Biochemist: The target is a resolvase/invertase-type recombinase catalytic domain-containing protein from Chitinophagaceae, possibly just one domain of it: MHRDQQLPDKKISMTDHIKRRAALLARCSSEANVCDQILKLKQAAAGNYHVDPDDIYGDQVGGGSAFSERAELSRLRANIENGSKQYDVVLATDPSRIARTPEGVQELVEWLEQKGVQLRFVQD

The starting design is an 80-residue minibinder: NHRLQYLLIELRQILKGVGRIPRSEAIADMRRVPRKNRDRISPAMMEALLREKRDSPEIAEARRAYEEGRRLAEEDAARQ

Structure prediction before any mutation:
Amino acid sequence: MHRDQQLPDKKISMTDHIKRRAALLARCSSEANVCDQILKLKQAAAGNYHVDPDDIYGDQVGGGSAFSERAELSRLRANIENGSKQYDVVLATDPSRIARTPEGVQELVEWLEQKGVQLRFVQD
Amino acid sequence: NHRLQYLLIELRQILKGVGRIPRSEAIADMRRVPRKNRDRISPAMMEALLREKRDSPEIAEARRAYEEGRRLAEEDAARQ
């Protein structure tokens, strides 16, 4: 009976210390540049955040595109809204990846804050 | 001018992370600010932004990280 409650679970690998989850958010008009952004974001997350392949949100669209043309940003917001994903941070290289205007960036920032998610900019 | 407004959003997000994200990441973010924004952020502007935050050990540490980043950026410029 109490043998199950006394089983030791003291083995911790270095990866077991990565308890925080991040979403990687990229946007650029060219596919090569989206891939470059994602690589930089993966490097920034390495060792600090857990990131699965479906936590990577890359849109190949221009900066002035409507949200309806940003399928991956929409997928990110839906996953947070419906609770299927719980992120501690969203990583982007710089604010222009979010919107073409500061007001648009601030809108996402405030929405993420309401969900308890920090937006971080990690441009090297 | 969107560049300044974007910069201010970025700086405020970094300061919001102080005390909320892991300490080493907040320190790294603050140290990076003067290197990447050397010509766009005056010391007076950064001091004003830091005064918007409640005094705390985390904010004092972030201030030290910013000052260290400034020194490193100045050393890099001098070597060029």
């Amino acid at each position: 009976m109490h043998r199950d409650q006394q089983l030791p679970d003291k083995k911790i690998s270095m990866t077991d210390h990565i308890k925080r989850r991040a979403a990687l958010l990229a946007r650029c008009s060219s596919e090569a540049n989206v891939c470059d952004q994602i690589l930089k974001l993966k490097q920034a997350a390495a060792g600090n955040y857990h990131v699965d392949p479906d936590d990577i949100y890359g849109d190949q669209v221009g900066g002035g595109s409507a949200f309806s043309e940003r399928a991956e940003l929409s997928r990110l917001r839906a996953n947070i809204e419906n609770g299927s994903k719980q992120y501690d941070v969203v990583l982007a290289t710089d604010p222009s990846r979010i919107a073409r205007t500061p007001e648009g960036v601030q809108e996402l920032v405030e929405w993420l804050e309401q969900k308890g998610v920090q937006l971080r900019f990690v441009q090297d | 001018n969107h560049r300044l407004q974007y910069l201010l959003i970025e700086l405020r997000q970094i300061l919001k992370g102080v005390g909320r994200i892991p300490r080493s990441e907040a320190i790294a973010d603050m140290r990076r600010v003067p290197r990447k924004n050397r010509d766009r952020i005056s010391p007076a502007m950064m001091e004003a932004l830091l005064r918007e935050k409640r005094d705390s050990p985390e904010i004092a540490e972030a201030r030290r990280a910013y000052e260290e980043g400034r020194r490193l950026a100045e050393e890099d410029a001098a070597r060029q």

Where does it sit?

Structural biologist: All structures and binding effects here are computed, not measured. Binder helix 1 lies against target P95, P102, V105, V109 and E113. The following loop and helix 2 meet the target strand around R120 and nearby loops.

Biochemist: Binder Y6 rests against target P95, S96, T101, P102 and V105 and hydrogen-bonds to the backbone of A99, R100 and T101. Binder K16 pairs with target E113. Is Y6->F/K16->D an improvement?

Structural biologist: No, it's predicted to be a large step backward, with no reliable placement on the target. Phenylalanine lacks the hydrogen-bonding hydroxyl, and aspartate would face another acid, so either could be responsible.

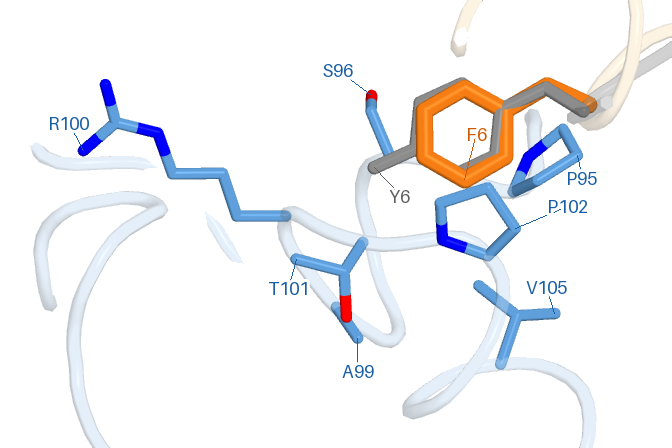
Y6->F beside target A99, R100, T101 and P102, with the old side chain gray, the new one orange and target residues blue. These views use one predicted model apiece and draw its polar contacts as dashes; the text counts only contacts that most of the models share.

Biochemist: Binder Q13 touches target V109 and F121 and makes backbone-mediated hydrogen bonds with Q118 and L119. Binder E25 and D29 salt-bridge to target R120, and E25 also meets target N48 and Y49. Is Q13->N/E25->S/D29->K tolerated?

Structural biologist: No, predicted affinity falls sharply, and no convincing complex forms. Removing both acids and adding a positive charge beside R120 probably hurts.

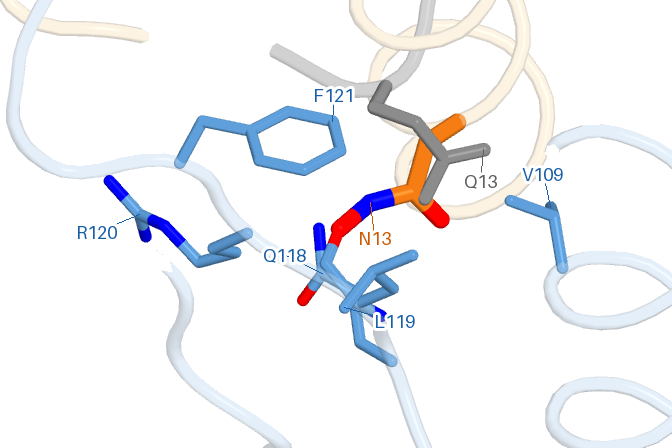
Q13->N with target V109, Q118, L119 and F121.

Biochemist: Binder E10 touches target F121, and binder I21 lies against target Q118 and R120. If both changed along with the tyrosine, in Y6->F/E10->A/I21->D, would binding suffer?

Structural biologist: Yes, modelled binding suffers badly. The binder's position becomes uncertain, perhaps because it gives up both the hydroxyl and its packing against the strand.

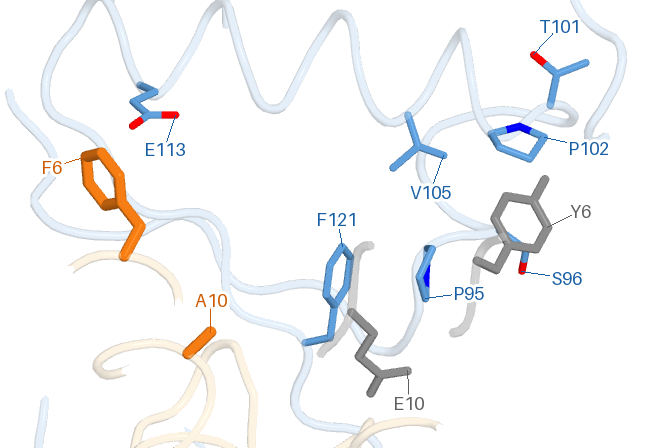
Y6->F/E10->A overlaid on the earlier pose, with target P95, P102 and F121.

Biochemist: Binder I9 nestles against target P102 and V105. I'm tempted to drop I9->L/Q13->N/E25->D, which also shortens the side chains facing target V109 and R120. Would I miss a better binder?

Structural biologist: No, drop it; computed binding declines steeply, leaving no dependable pose. These substitutions preserve chemical character, which suggests that reach and shape matter.

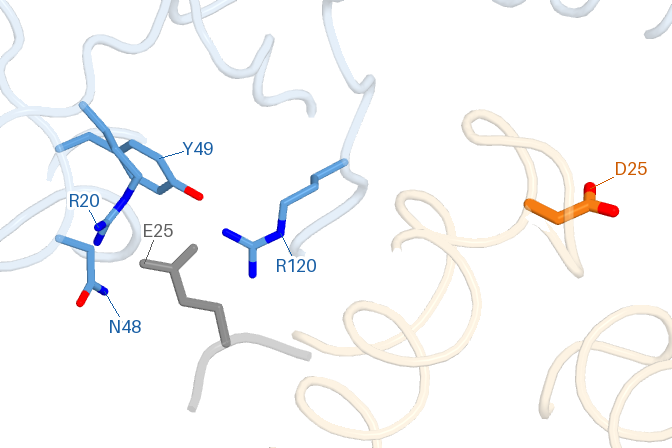
E25->D overlaid on the earlier pose, with target R20, N48, Y49 and R120.

Biochemist: Binder Q5, like I9, touches target P102, while binder P22 touches target R20. What's the effect of Q5->Y/I9->L/P22->Y?

Structural biologist: Negative, and strongly so in the prediction. Without a credible complex, I can only suggest that the tyrosines crowd the interface or that losing proline loosens the loop.

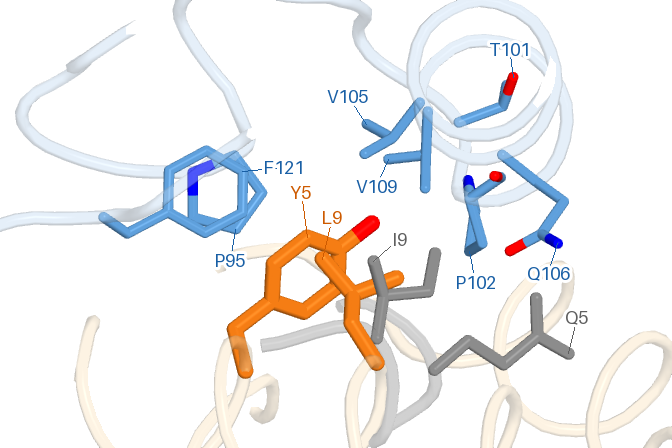
Q5->Y/I9->L with target P102, V105 and Q106.

Biochemist: D29->S/M30->L/R70->L replaces an acid paired with target R120 and two residues without steady target contacts. Is it likely to be stickier?

Structural biologist: No, it's expected to be much less sticky, with no settled binding position. The lost salt bridge is the obvious suspect, though it isn't isolated.

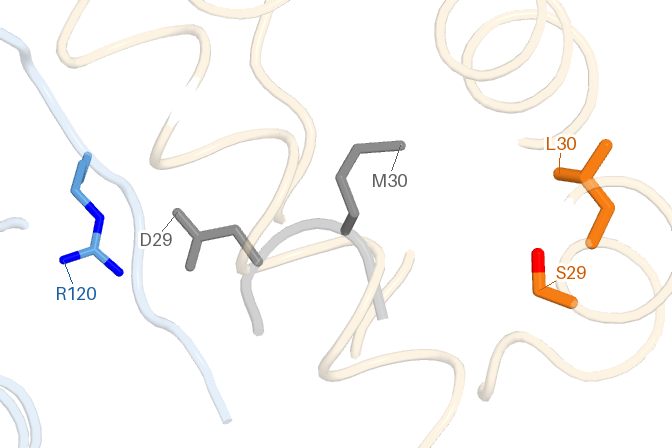
D29->S/M30->L overlaid on the earlier pose, with target R120.

Biochemist: Does Q5->M/Q13->L/E25->D, at the contacts with target P102, V109 and R120, improve on the start?

Structural biologist: No, it's a major predicted setback, and the docking is unresolved. Leucine's side chain cannot hydrogen-bond to the target strand, and aspartate may fall short of glutamate's partners.

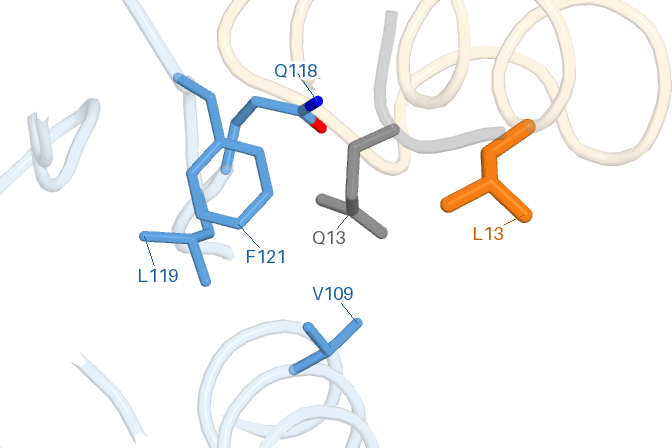
Q13->L overlaid on the earlier pose, with target V109, Q118, L119 and F121.

Biochemist: Binder P34 in helix 2 and R70 in helix 4 have no lasting target contacts. Is P34->V/R70->L tolerated without loss of affinity?

Structural biologist: Yes, and predicted affinity even improves greatly, making this the baseline. Neither new residue engages the target, and packing against target S96 and N48 fades, as does binder Q13's against target F121. The contacts don't explain the gain. Replacing proline may steady helix 2, but neither substitution appears alone, and R70->L also occurs in a losing variant.

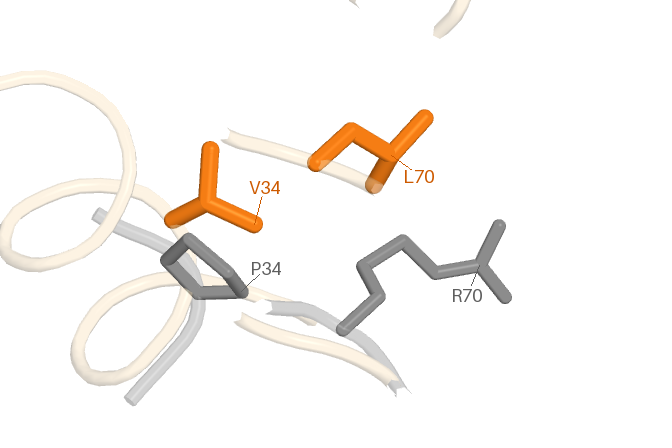
P34->V/R70->L, with no target residue close enough to draw.

Biochemist: On this baseline, binder R20 hydrogen-bonds to the backbone of target G116, and binder Y6 still sits by target P102. Would Y6->E/R20->V harm binding?

Structural biologist: Yes, severely in the model, which finds no trustworthy arrangement. Glutamate probably suits the tyrosine's largely nonpolar surroundings poorly, and valine has no side-chain hydrogen-bond donor.

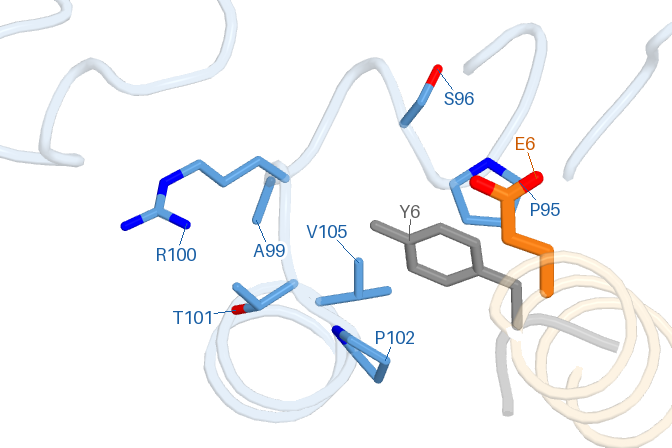
Y6->E with target P95, T101, P102 and V105.

Biochemist: Y6->F/A26->G/D29->S changes that tyrosine, a noncontacting helix 2 alanine and a partner of target R120. Would skipping it cost me a better binder?

Structural biologist: No, predicted binding is far weaker. Binder F6 keeps the ring packing but loses the hydrogen bonds to the target backbone, while binder S29 trades a salt bridge for a hydrogen bond to R120. Those polar contacts probably matter, and glycine may also loosen the helix.

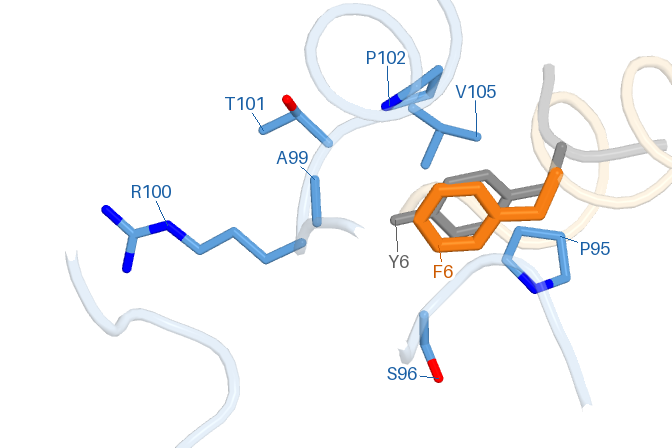
Y6->F with target A99, R100, T101 and P102.

Biochemist: Binder H2 touches target P102, and binder R20 and P22 meet target G116 and R20, respectively. What's the effect of H2->W/R20->F/P22->Q?

Structural biologist: Strongly negative, as computed. No clear binding mode emerges, so the contacts can't tell us which loop substitution is responsible.

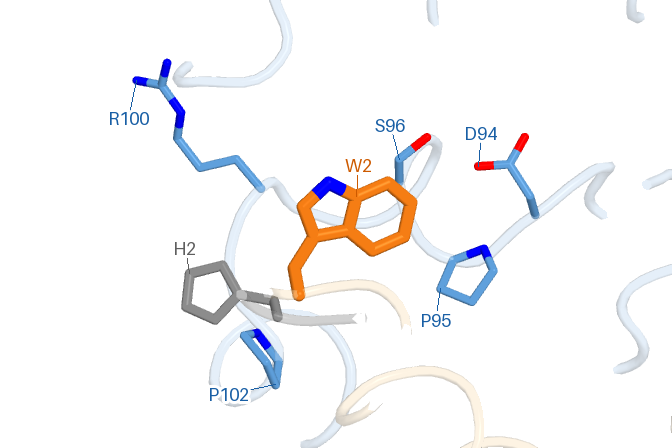
H2->W overlaid on the earlier pose, with target P95, R100 and P102.

Biochemist: Binder E25 now bridges target R20 and R120 and hydrogen-bonds to Y49; binder Q13 still touches target V109. Is Q13->N/E25->N likely to be stickier?

Structural biologist: No, it's predicted to be far less sticky. Binder N13 hydrogen-bonds to target Q118 and L119 but leaves V109. Binder N25 hydrogen-bonds to target Y49 and R120 without salt bridges, and binder I9 and E10 lose some packing. Hydrogen bonds apparently don't replace charge and fit.

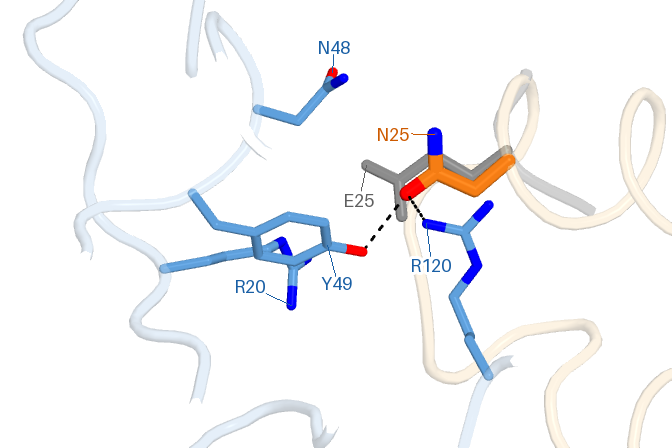
E25->N with target R20, N48, Y49 and R120.

Biochemist: Q13->V/K16->N/D29->Q alters partners of target V109, E113 and R120. Does it beat the baseline?

Structural biologist: No, modelled binding is much worse, with no well-defined pose. Neutralizing the salt-bridging residues is a plausible cause, and valine is also less comfortable in a helix.

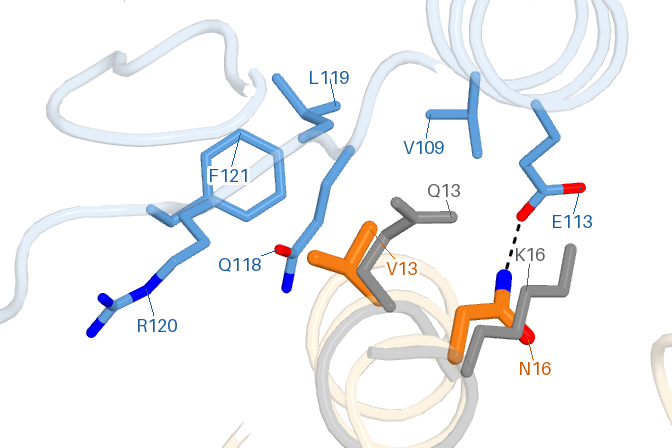
Q13->V/K16->N with target V109, E113 and L119.

Biochemist: Binder R32 lies against target V122 and D124, close to the like charge of R120, which binder E25 pairs with. Is E25->K/R32->Y tolerated?

Structural biologist: No, much of the predicted affinity is lost. Binder Y32 and V33 touch target Q123, and Y32 bonds to target D124's backbone. But binder K25 only grazes R120, and binder I21 and P22 lose their packing. Charge reversal probably pushes that region away.

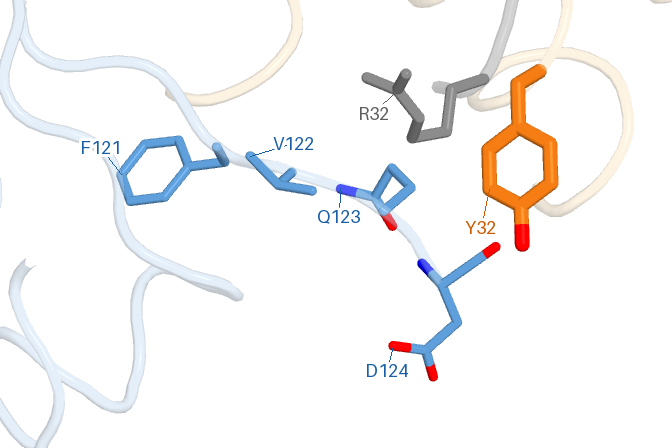
R32->Y with target V122, Q123 and D124.

Biochemist: Binder E10 now touches target P95 and F121. Would binding suffer with E10->M/Q13->N/R32->N, which also alters the partners of target V109 and V122?

Structural biologist: Yes, the predicted loss is clear, though less severe. Binder M10 keeps its neighbors and adds target Q123, binder N13 packs against target L119 instead of V109, and binder N32 disengages. Methionine's extra packing may partly offset the losses.

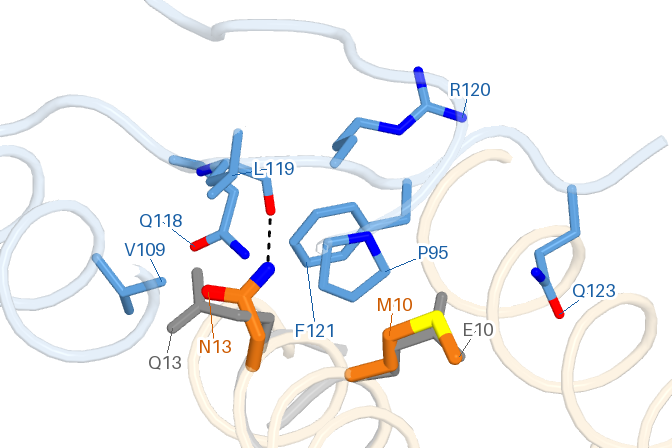
E10->M/Q13->N with target P95, V109, L119, F121 and Q123.

Biochemist: Binder K36 touches target D124. Y6->F/D29->E/K36->R also removes the backbone-binding hydroxyl and lengthens an acid paired with target R120. Would dropping it mean missing a better binder?

Structural biologist: No, computed binding declines greatly. Binder R36 gains a hydrogen bond to target Q123's backbone, but binder F6 lacks the tyrosine's bonds, E29 scarcely reaches target R120, and E25 loses target Y49. Keeping the charge at position 29 apparently doesn't preserve its geometry.

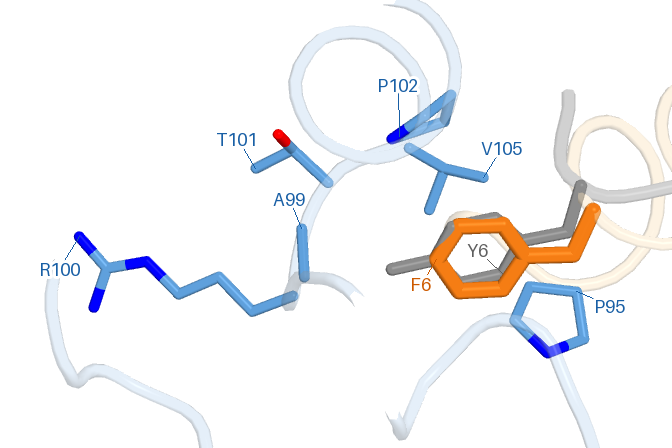
Y6->F with target P95, A99, R100 and T101.

Biochemist: What's the effect of E10->Q/R32->L/K36->Y, at the contacts with target F121, V122 and D124?

Structural biologist: Negative, by a wide predicted margin. Binder Q10 keeps its packing and hydrogen-bonds to target Q123, which binder L32 touches and Y36 merely brushes. Neither of those holds target D124, so removing positive charge near that acid may be costly.

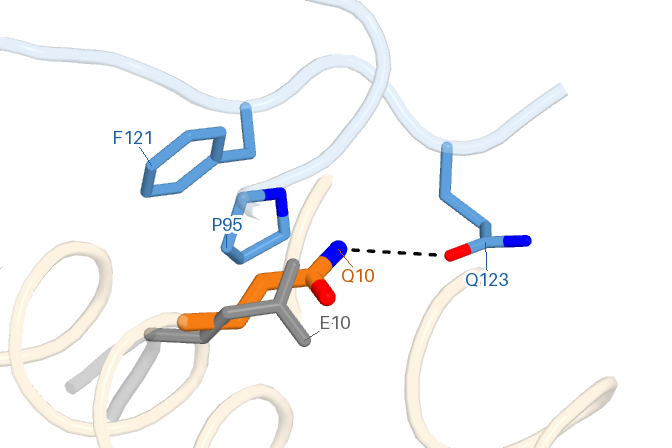
E10->Q with target P95, F121 and Q123.

Biochemist: Binder Q5 touches target P102, and binder R32 spans target V122 and D124. Is Q5->K/R32->K likely to be stickier?

Structural biologist: No, it's expected to bind far less well. Binder K5 retains P102, but K32 shifts to target Q123. Binder K36 loses D124, and binder E25 stops packing against target Y49. Arginine's shape may matter beyond its charge, although K5 could contribute.

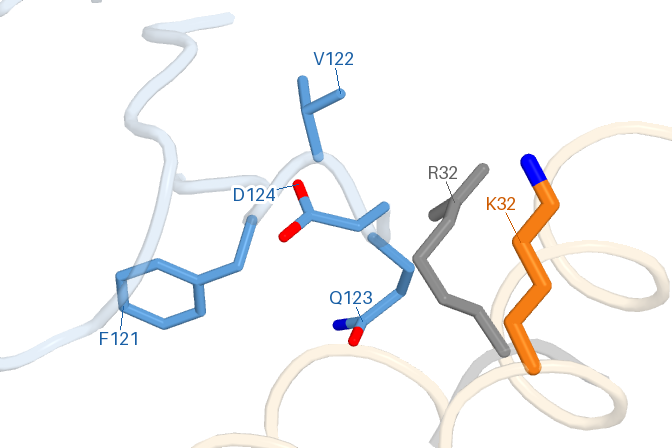
R32->K with target V122, Q123 and D124.

Biochemist: Binder K36 contacts target D124, while binder K53 in helix 3 and R64 in helix 4 have no steady target partners. Is K36->R/K53->R/R64->A an improvement over the baseline?

Structural biologist: Yes, a clear predicted improvement, and it's carried forward. Binder R36 keeps D124 and hydrogen-bonds to target Q123's backbone, while R53 and A64 stay off the interface. That bond plausibly helps, but the substitutions aren't separated, and K36->R doesn't rescue the variant carrying Y6->F/D29->E.

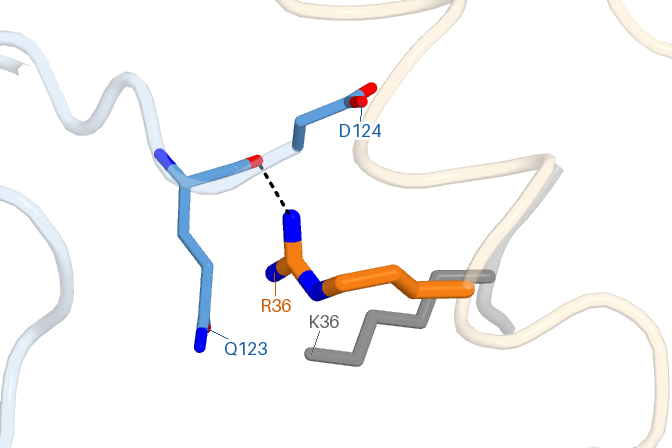
K36->R with target Q123 and D124.

Biochemist: Which design is best overall?

Structural biologist: The one carrying P34->V/K36->R/K53->R/R64->A/R70->L, with a confidently modelled interface and far better predicted binding than the start: NHRLQYLLIELRQILKGVGRIPRSEAIADMRRVVRRNRDRISPAMMEALLRERRDSPEIAEARAAYEEGLRLAEEDAARQ

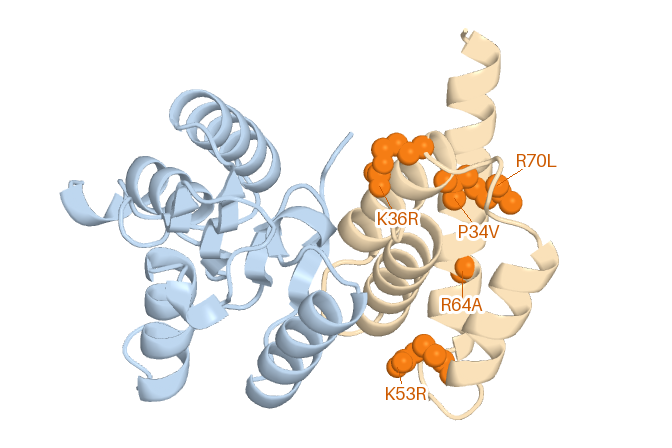
The final complex, with the target pale blue, the binder pale orange and side chains that differ from the start as orange spheres.

Biochemist: So what does this target want from a binder?

Structural biologist: Every variant combines substitutions, so individual preferences are inferences. On binder helix 1, the predictions favor tyrosine at 6, its ring against target P102 and V105 and its hydroxyl available to the neighboring backbone. They also favor keeping isoleucine at 9 for nonpolar packing, glutamine at 13 for reach and hydrogen bonding, and a positive residue at 16 opposite target E113.

Around target R120, they favor binder I21 for packing and acids of particular lengths: glutamate at 25 and aspartate at 29. Arginines at binder 32 and 36 suit the target's end, V122 to D124. Away from the interface, they favor valine at 34 together with leucine at 70.

They disfavor removing the tyrosine hydroxyl, shortening binder Q13, and neutralizing, reversing or resizing the acids facing R120, even when the substitution looks conservative.